The binder, an antibody Fv, covered a patch of beta strands and a neighboring helix on a BON domain-containing protein from Rhizobium sp. Root708. This surface mixed hydrophobic side chains with charged ones, including several arginines.

Target: MASMTASIKAAVAADPRIKCTNLWVSMLGSNIILEGSADSRAEETLALELARSIATSCQVLSRMLVRPTA

Starting binder: VH: QVQLPESGPRLVKPSETLSLTCSVSGESITIGYLAWTWIRQHPGKGLEWIGNILGSGSTSYSPSLKTRLTISIDTSKNQFYLRLNSATAADTAVYYCAREPFSSYDSPNPGNGMDVWGQGTTVTVSS VL: DIVMTQSPLSLPVTPGEPASISCRSSQSSRNGNPSDNADWYLQKPGQSPQLLIYLVSNRASGVPDRFSGSGSGTYFTLKISRVEAEDVGVYYCMQLVRGLLTFGQGTKVEIK

The predicted pose of the binder on its target:
């Protein structure tokens, strides 16, 4: 059951402070991995913090693209 | 300075297990935001990702090799390993180990991509 | 299966001139896939590969600023603003999607 990854994806999508596109959340053992794009490094950090607060027993990792600024 | 020398037998007979070791020096392989990776390169060909292992022991494998492949870690020796069962001549290649950092809560911008590589070791599968 | 297609596969260059290599992913970000990324590696003759660019446009430590990366969606480009003799070798793009890594087939850059 992938309910934890679905909960994380839903929570990040619902948080107005975080703009992410093509967010993919996967679980590999006790690791949560975020992929996709974030609007800034700060928003990637918020997504990591939110995921950690939901998946308190997991290590949370990211390989998200931070969008280039103009 | 982080170094990742590969080692193991240079000649493997068909049907036997290809086994390699990557010895990590300069940092602990238990660092949670690091993935430890195997890549190979067939003669005259490009790079092929084999799989990786996190310090926790969790693995990801190339679908083409998954049924024959085991990657493992020994944290007390600071080493990780490649085992490829039922070797054939098609497994003849130069094998590299590499590390790949991810962003994490505790390390939010460590860089990404396979930023440190071993020197490579040639394995020939032949009778 | 993800396929990363590089173009060109062979690139003869004159030192001092610009060079450009492209890479296209068979994965589409329009379907919600996290395919909007690419890394670039250089394998100089007789050496291990080395990271040049990660996550589209970020130069790795020690990589000269004549190297730049760009792209979005499924199409990515590596540019060398002024090629030097030390830049010869095989360039590979790479993409990670859903935990799986795939390299392009390589572009051999050599002095003509």
């Amino acid at each position: 059951m992938a309910s934890m990854t679905a909960s994380i994806k839903a929570a990040v999508a619902a948080d107005p402070r975080i703009k992410c596109t093509n967010l993919w959340v996967s679980m590999l053992g006790s690791n949560i991995i975020l992929e996709g794009s974030a609007d800034s490094r700060a928003e990637e950090t918020l997504a990591l913090e939110l995921a950690r607060s939901i998946a308190t027993s997991c290590q949370v990792l990211s390989r998200m693209l931070v969008r280039p600024t103009a | 300075q982080v170094q990742l020398p590969e080692s193991g037998p240079r000649l493997v007979k068909p049907s036997e297990t290809l086994s390699l070791t990557c010895s990590v020096s300069g940092e602990s392989i238990t660092i949670g935001y690091l993935a430890w990776t195997w890549i190979r390169q067939h003669p005259g060909k490009g790079l092929e990702w084999i799989g990786n292992i996190l310090g926790s022991g969790s693995t990801s494998y190339s679908p083409s090799l998954k049924t024959r492949l085991t990657i493992s870690i020994d944290t007390s020796k600071n080493q990780f390993y490649l085992r490829l069962n039922s070797a054939t001549a098609a497994d003849t290649a130069v094998y590299y180990c590499a590390r790949e950092p991810f962003s994490s809560y505790d390390s939010p911008n460590p860089g990404n991509g396979m930023d440190v590589w071993g020197q490579g070791t040639t394995v020939t599968v032949s009778s | 299966d993800i396929v990363m297609t590089q173009s060109p596969l062979s690139l003869p260059v004159t030192p001092g001139e610009p060079a450009s290599i492209s890479c296209r992913s068979s994965q589409s970000s329009r379907n919600g896939n996290p395919s909007d990324n690419a890394d670039w590696y250089l394998q100089k003759p007789g050496q291990s590969p080395q990271l040049l660019i990660y996550l589209v446009s970020n130069r790795a430590s020690g990589v000269p600023d004549r190297f730049s990366g760009s792209g979005s969606g499924t199409y990515f480009t590596l540019k060398i603003s002024r090629v030097e003799a030390e830049d010869v070798g095989v360039y590979y793009c790479m993409q990670l999607v859903r935990g799986l890594l795939t390299f392009g087939q390589g572009t051999k850059v050599e002095i003509k």

All structures here were modelled, and every effect on binding came from calculation rather than experiment. Binder residues are marked HC (heavy chain) or LC (light chain) and numbered sequentially along each chain; unmarked residues belong to the target. Each variant was built on, and compared with, the baseline, the best design so far.

## HC D106Y/N109G

HC D106 formed a salt bridge with R52, and HC N109 rested against R41. Predicted binding for this variant was weaker than for the baseline. The tyrosine hydrogen-bonded to R52, while the glycine only grazed R41. Losing the charge pair probably hurt, though the swaps were not separated.

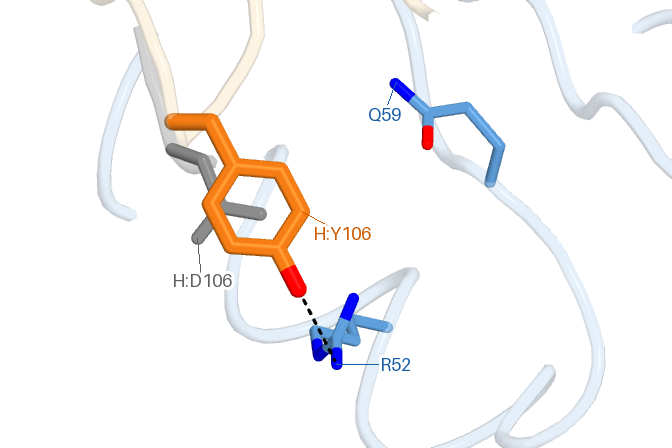
HC D106Y near R52 and Q59, with the old side chain gray, the new one orange and target residues blue. Each close-up shows one of several predicted models, with close polar atoms joined by dashes; the discussion ignores those that don't recur across predictions.

## HC S60T with LC D39Y

HC S60 brushed L28, and LC D39 formed a salt bridge with R63. With both swaps, modelled binding dropped sharply. The threonine still only brushed L28, the tyrosine found no stable partner, and LC P34 left W24. The lost salt bridge seemed the likelier cause.

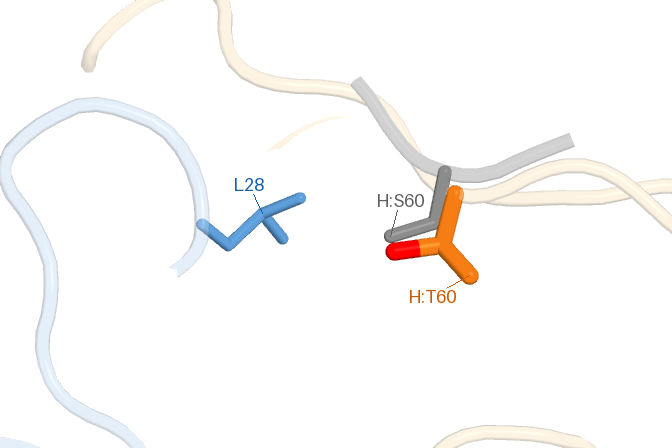
HC S60T beside L28.

## HC Y105P/N109G

HC Y105 lay against helix residues E49 and R52, and HC N109 against R41. The affinity prediction went up, making this variant the baseline. The proline packed against L48 and R52, while the glycine skimmed R41 and E44. HC P110 gained R41 and LC L55 gained M64, although HC S103 stopped packing against S62. Proline may have stiffened the loop while covering hydrophobic L48, but credit belonged to the pair.

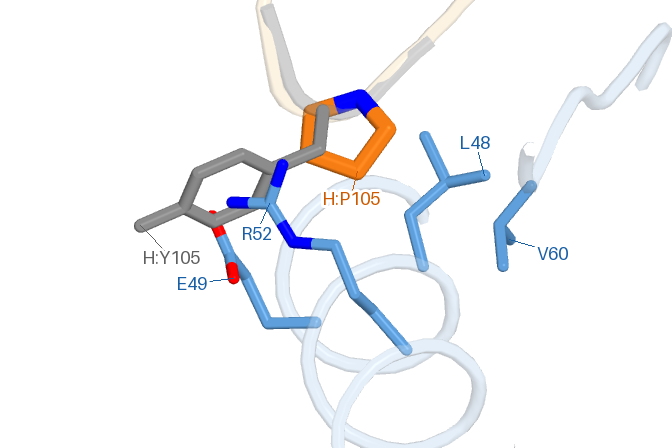
HC Y105P with L48, E49, R52 and V60.

## HC S60D

HC S60 made only glancing contact with L28. Computed binding strength fell below the baseline's. The aspartate pressed against L28, and placing a charge beside a leucine probably cost more than the closer contact returned.

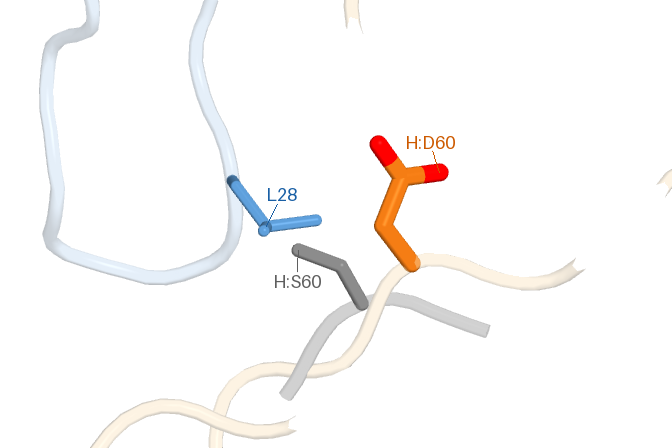
HC S60D next to L28.

## HC G32D/P105S

HC G32 skimmed Q59 and L61, while HC P105 sat against L48 and R52. Given these swaps, predicted binding declined. The aspartate packed against Q59 and hydrogen-bonded to it, but the serine merely brushed the helix and V60. The new bond may not have repaid the lost proline packing.

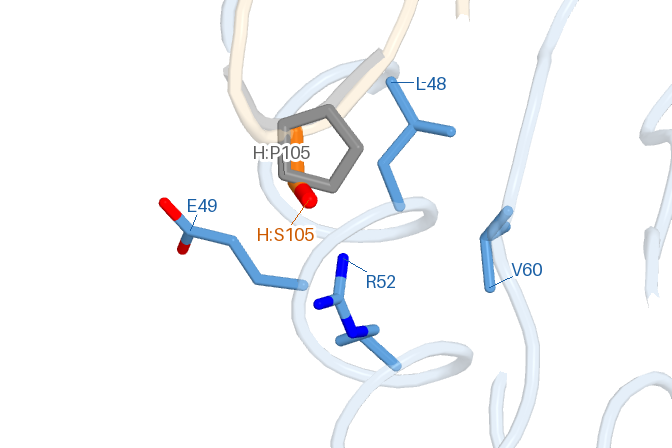
HC P105S with L48, E49, R52 and V60.

## HC P105M

HC P105 contacted L48 and R52. The affinity forecast for methionine came back lower. It kept both contacts and added E49, and HC S103 regained its packing against S62. However, HC S58 lost a hydrogen bond to N31, and LC L55 left M64. Proline's rigidity plausibly mattered more than reach.

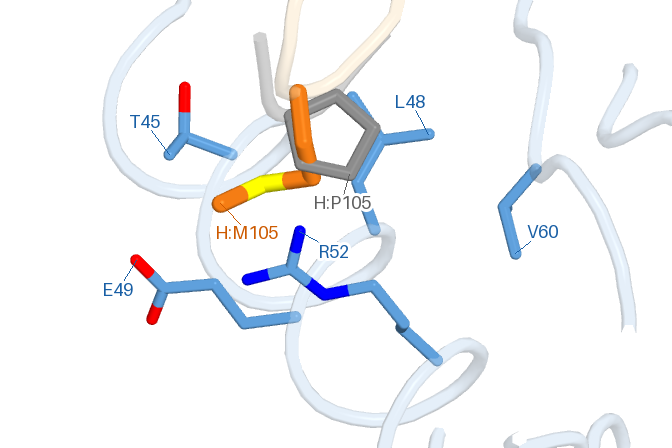
HC P105M among T45, L48, E49, R52 and V60.

## LC L96M

In this baseline, LC L96 packed against E35. Binding was predicted to be stronger with methionine, and the swap was carried forward. The new residue touched both E35 and R63. Its flexible, unbranched side chain probably fitted better along their aliphatic stems.

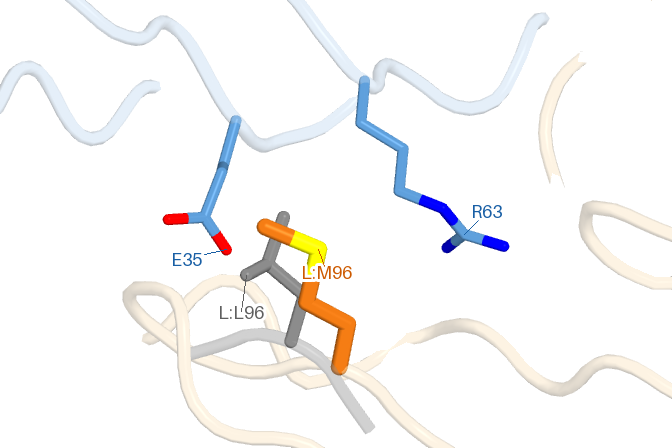
LC L96M with E35 and R63.

## HC P108S with LC P34N

HC P108 grazed T45, and LC P34 rested on W24 and E35. Modelled binding fell with this pair. The serine held no steady contact, the asparagine only skimmed N22, W24 and G36, and LC L55 left L65. New hydrogen bonds, from HC N112 to the S62 backbone and LC N37 to R63, apparently could not replace proline stacked on tryptophan.

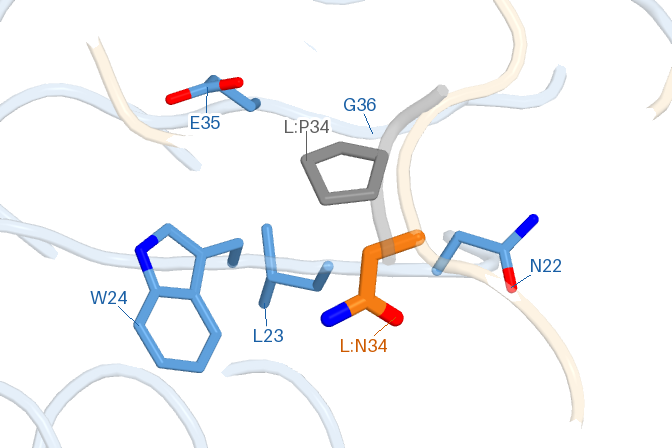
LC P34N with N22, L23, W24, E35 and G36.

## LC R98N

LC R98 lay against W24 and made a backbone hydrogen bond to E35. Predicted affinity went steeply down. Asparagine kept both interactions and added a hydrogen bond to W24, but HC S58 lost packing with L28, and HC F102 with S62. Arginine's long, cationic side chain may suit the indole ring better, though the local contacts did not explain so large a loss.

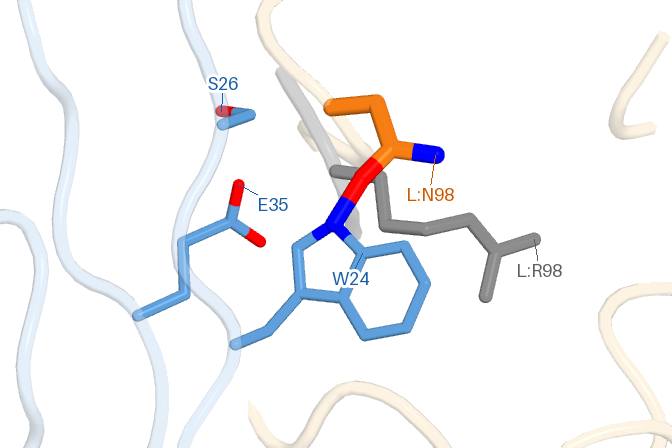
LC R98N near W24, S26 and E35.

## LC L55I

LC L55 spanned R63, M64 and L65. Computed binding for the isoleucine variant was far weaker. It missed M64, HC F102 left S62, and LC G99 lost its backbone bond to E35. HC S103 gained packing with S62, and HC P105 with V60. Branching closer to the backbone probably disturbed a snug fit.

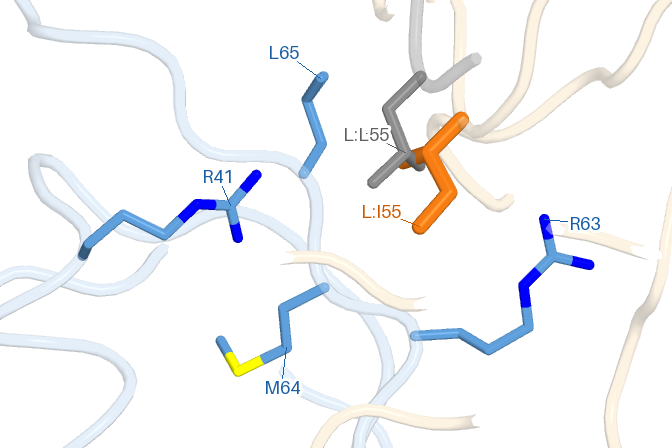
LC L55I with R41, R63, M64 and L65.

## LC D36H

LC D36 formed a salt bridge with R67. With histidine there, expected binding dropped. The ring only brushed L65, and LC G71 lost its backbone bond to R67, although HC N112 gained one to the S62 backbone. The negative charge likely held R67 in place.

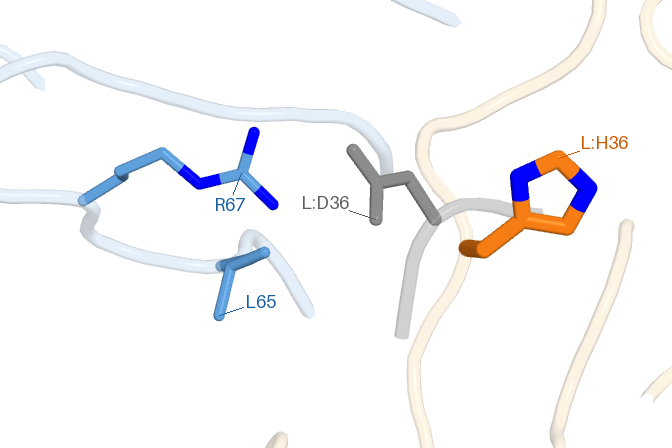
LC D36H beside L65 and R67.

## LC D39E

LC D39 paired with the charge of R63. The affinity prediction came back much lower. Glutamate preserved the salt bridge, but HC S56 lost its hydrogen bond to N31, and HC S58 traded its L28 contacts for a bond to S30. The extra methylene may have shifted the binder, suggesting that length mattered alongside charge.

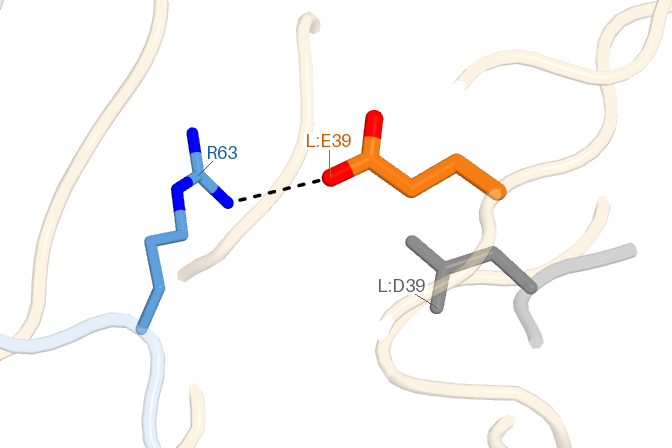
LC D39E with R63.

## LC N33S/M96N

LC N33 grazed N22, and LC M96 packed against E35 and R63. Modelled binding strength ended far below the baseline's. The serine had no lasting contact, and the asparagine kept only R63. LC L55 lost R63 and M64, and HC F102 lost S62, while HC P105 gained V60. A short, polar residue replacing methionine was the likelier culprit.

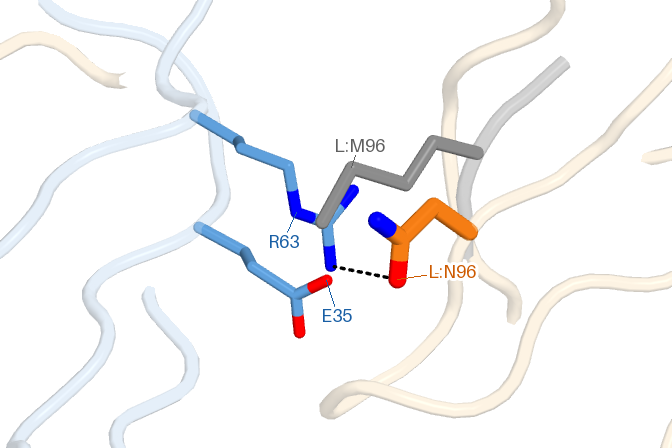
LC M96N with E35 and R63.

## HC G113F with LC V97I

HC G113 lightly touched R63, as LC V97 did E35. Given both swaps, predicted binding fell sharply. The phenylalanine found no steady partner, and the isoleucine stayed peripheral. HC N112 moved onto R63, which lost its salt bridge with LC D39 and its packing with LC L55. The bulky ring may have reshaped this site.

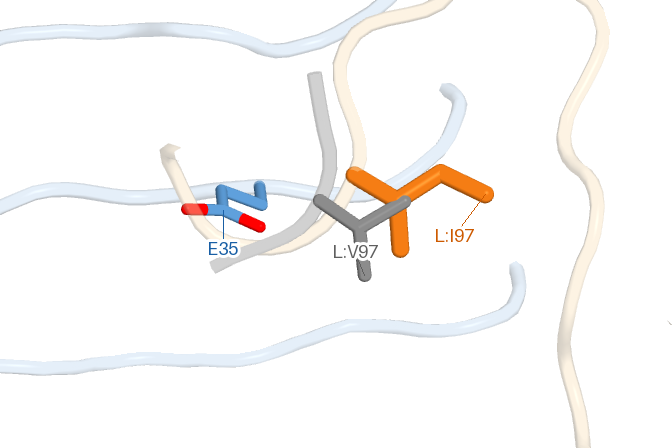
LC V97I near E35.

## HC Y33N/F102E

HC Y33 brushed L61, while HC F102 covered L61, S62 and R63. The affinity forecast dropped steeply. No reliable bound arrangement emerged, so new contacts could not be assigned. Removing two aromatic rings and putting a charge near L61 plausibly undermined the central packing.

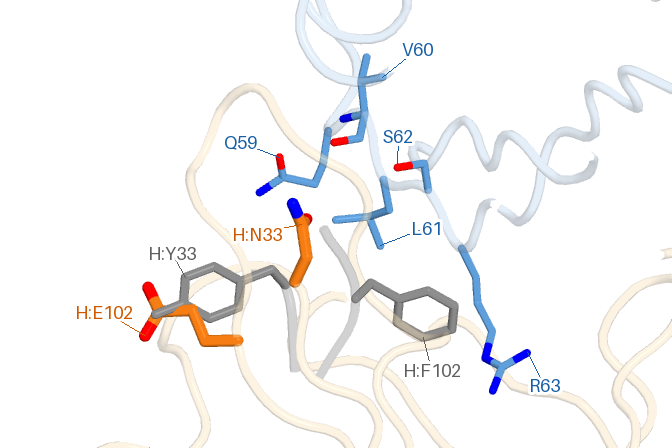
HC F102E and Y33N laid onto the baseline's pose, with Q59, V60, L61, S62 and R63.

## HC S56G/S60I

HC S56 hydrogen-bonded to N31, and HC S60 skimmed L28. Predicted binding was about level with the baseline, which was retained. The glycine lost the N31 contact, while the isoleucine packed against L28. A hydrophobic gain may have offset a polar loss, or both may have mattered little.

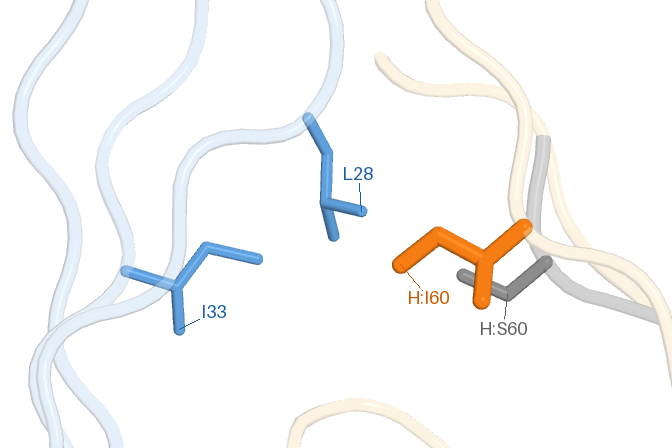
HC S60I with L28 and I33.

## HC P110L/M114L

Neither HC P110 nor HC M114 held a steady target contact in this baseline. With two leucines, computed binding rose, and the variant became the baseline. Neither leucine engaged the target steadily, but HC G111 gained a backbone hydrogen bond to R63. The pair probably acted indirectly, through the shape of CDR-H3.

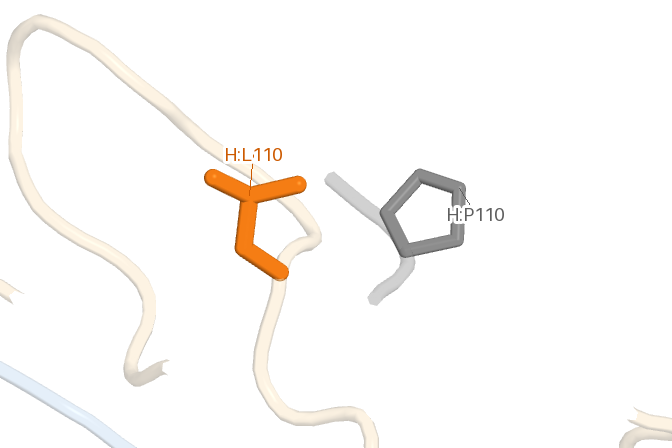
HC P110L, with no target residue close enough to draw.

## HC P105Y with LC R98N

HC P105 packed against L48 and R52, and LC R98 engaged W24 and E35. Predicted affinity went far down. The tyrosine touched T45, E49 and R52 but missed L48. The asparagine kept both partners, and HC F102 exchanged S62 for I33. LC R98N alone had already caused a large predicted loss, so the tyrosine's share was unclear.

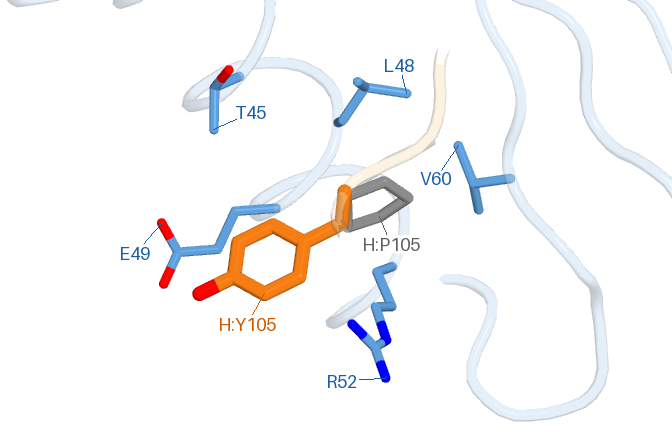
HC P105Y with T45, L48, E49, R52 and V60.

## What the predictions favored

The best design combined HC Y105P/N109G/P110L/M114L with LC L96M. It had a confidently modelled interface and was predicted to bind far better than the starting Fv.

Final binder: VH: QVQLPESGPRLVKPSETLSLTCSVSGESITIGYLAWTWIRQHPGKGLEWIGNILGSGSTSYSPSLKTRLTISIDTSKNQFYLRLNSATAADTAVYYCAREPFSSPDSPGLGNGLDVWGQGTTVTVSS VL: DIVMTQSPLSLPVTPGEPASISCRSSQSSRNGNPSDNADWYLQKPGQSPQLLIYLVSNRASGVPDRFSGSGSGTYFTLKISRVEAEDVGVYYCMQMVRGLLTFGQGTKVEIK

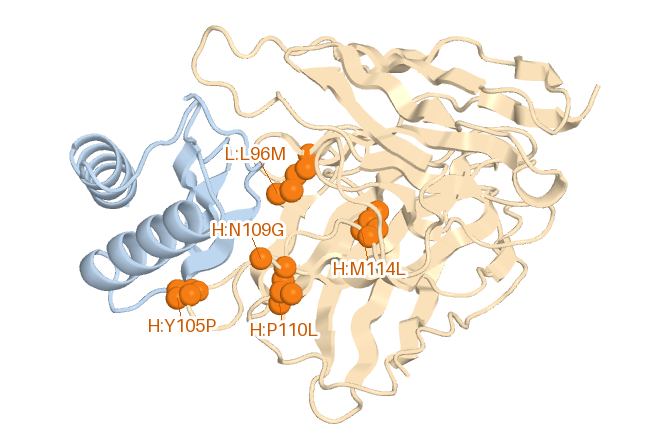
The final complex, with the target pale blue, the binder pale orange and the changed side chains as orange spheres.

The predictions favored a binder centered on R63, with a short acid at LC 39, methionine at LC 96, leucine at LC 55 and an aromatic ring at HC 102 reaching across to L61. Aspartates at HC 106 and LC 36 matched the outlying R52 and R67. Rigid proline at HC 105 suited L48 on the helix, while W24 was best served by proline at LC 34 and arginine at LC 98. Backbone hydrogen bonds to S62, R63 and E35 completed the fit.

The predictions disfavored removing those acids, placing charge against L28, and trading packing residues for small polar ones. Even conservative changes in length or branching around R63 could be costly, and an extra hydrogen bond did not reliably compensate for disturbed packing.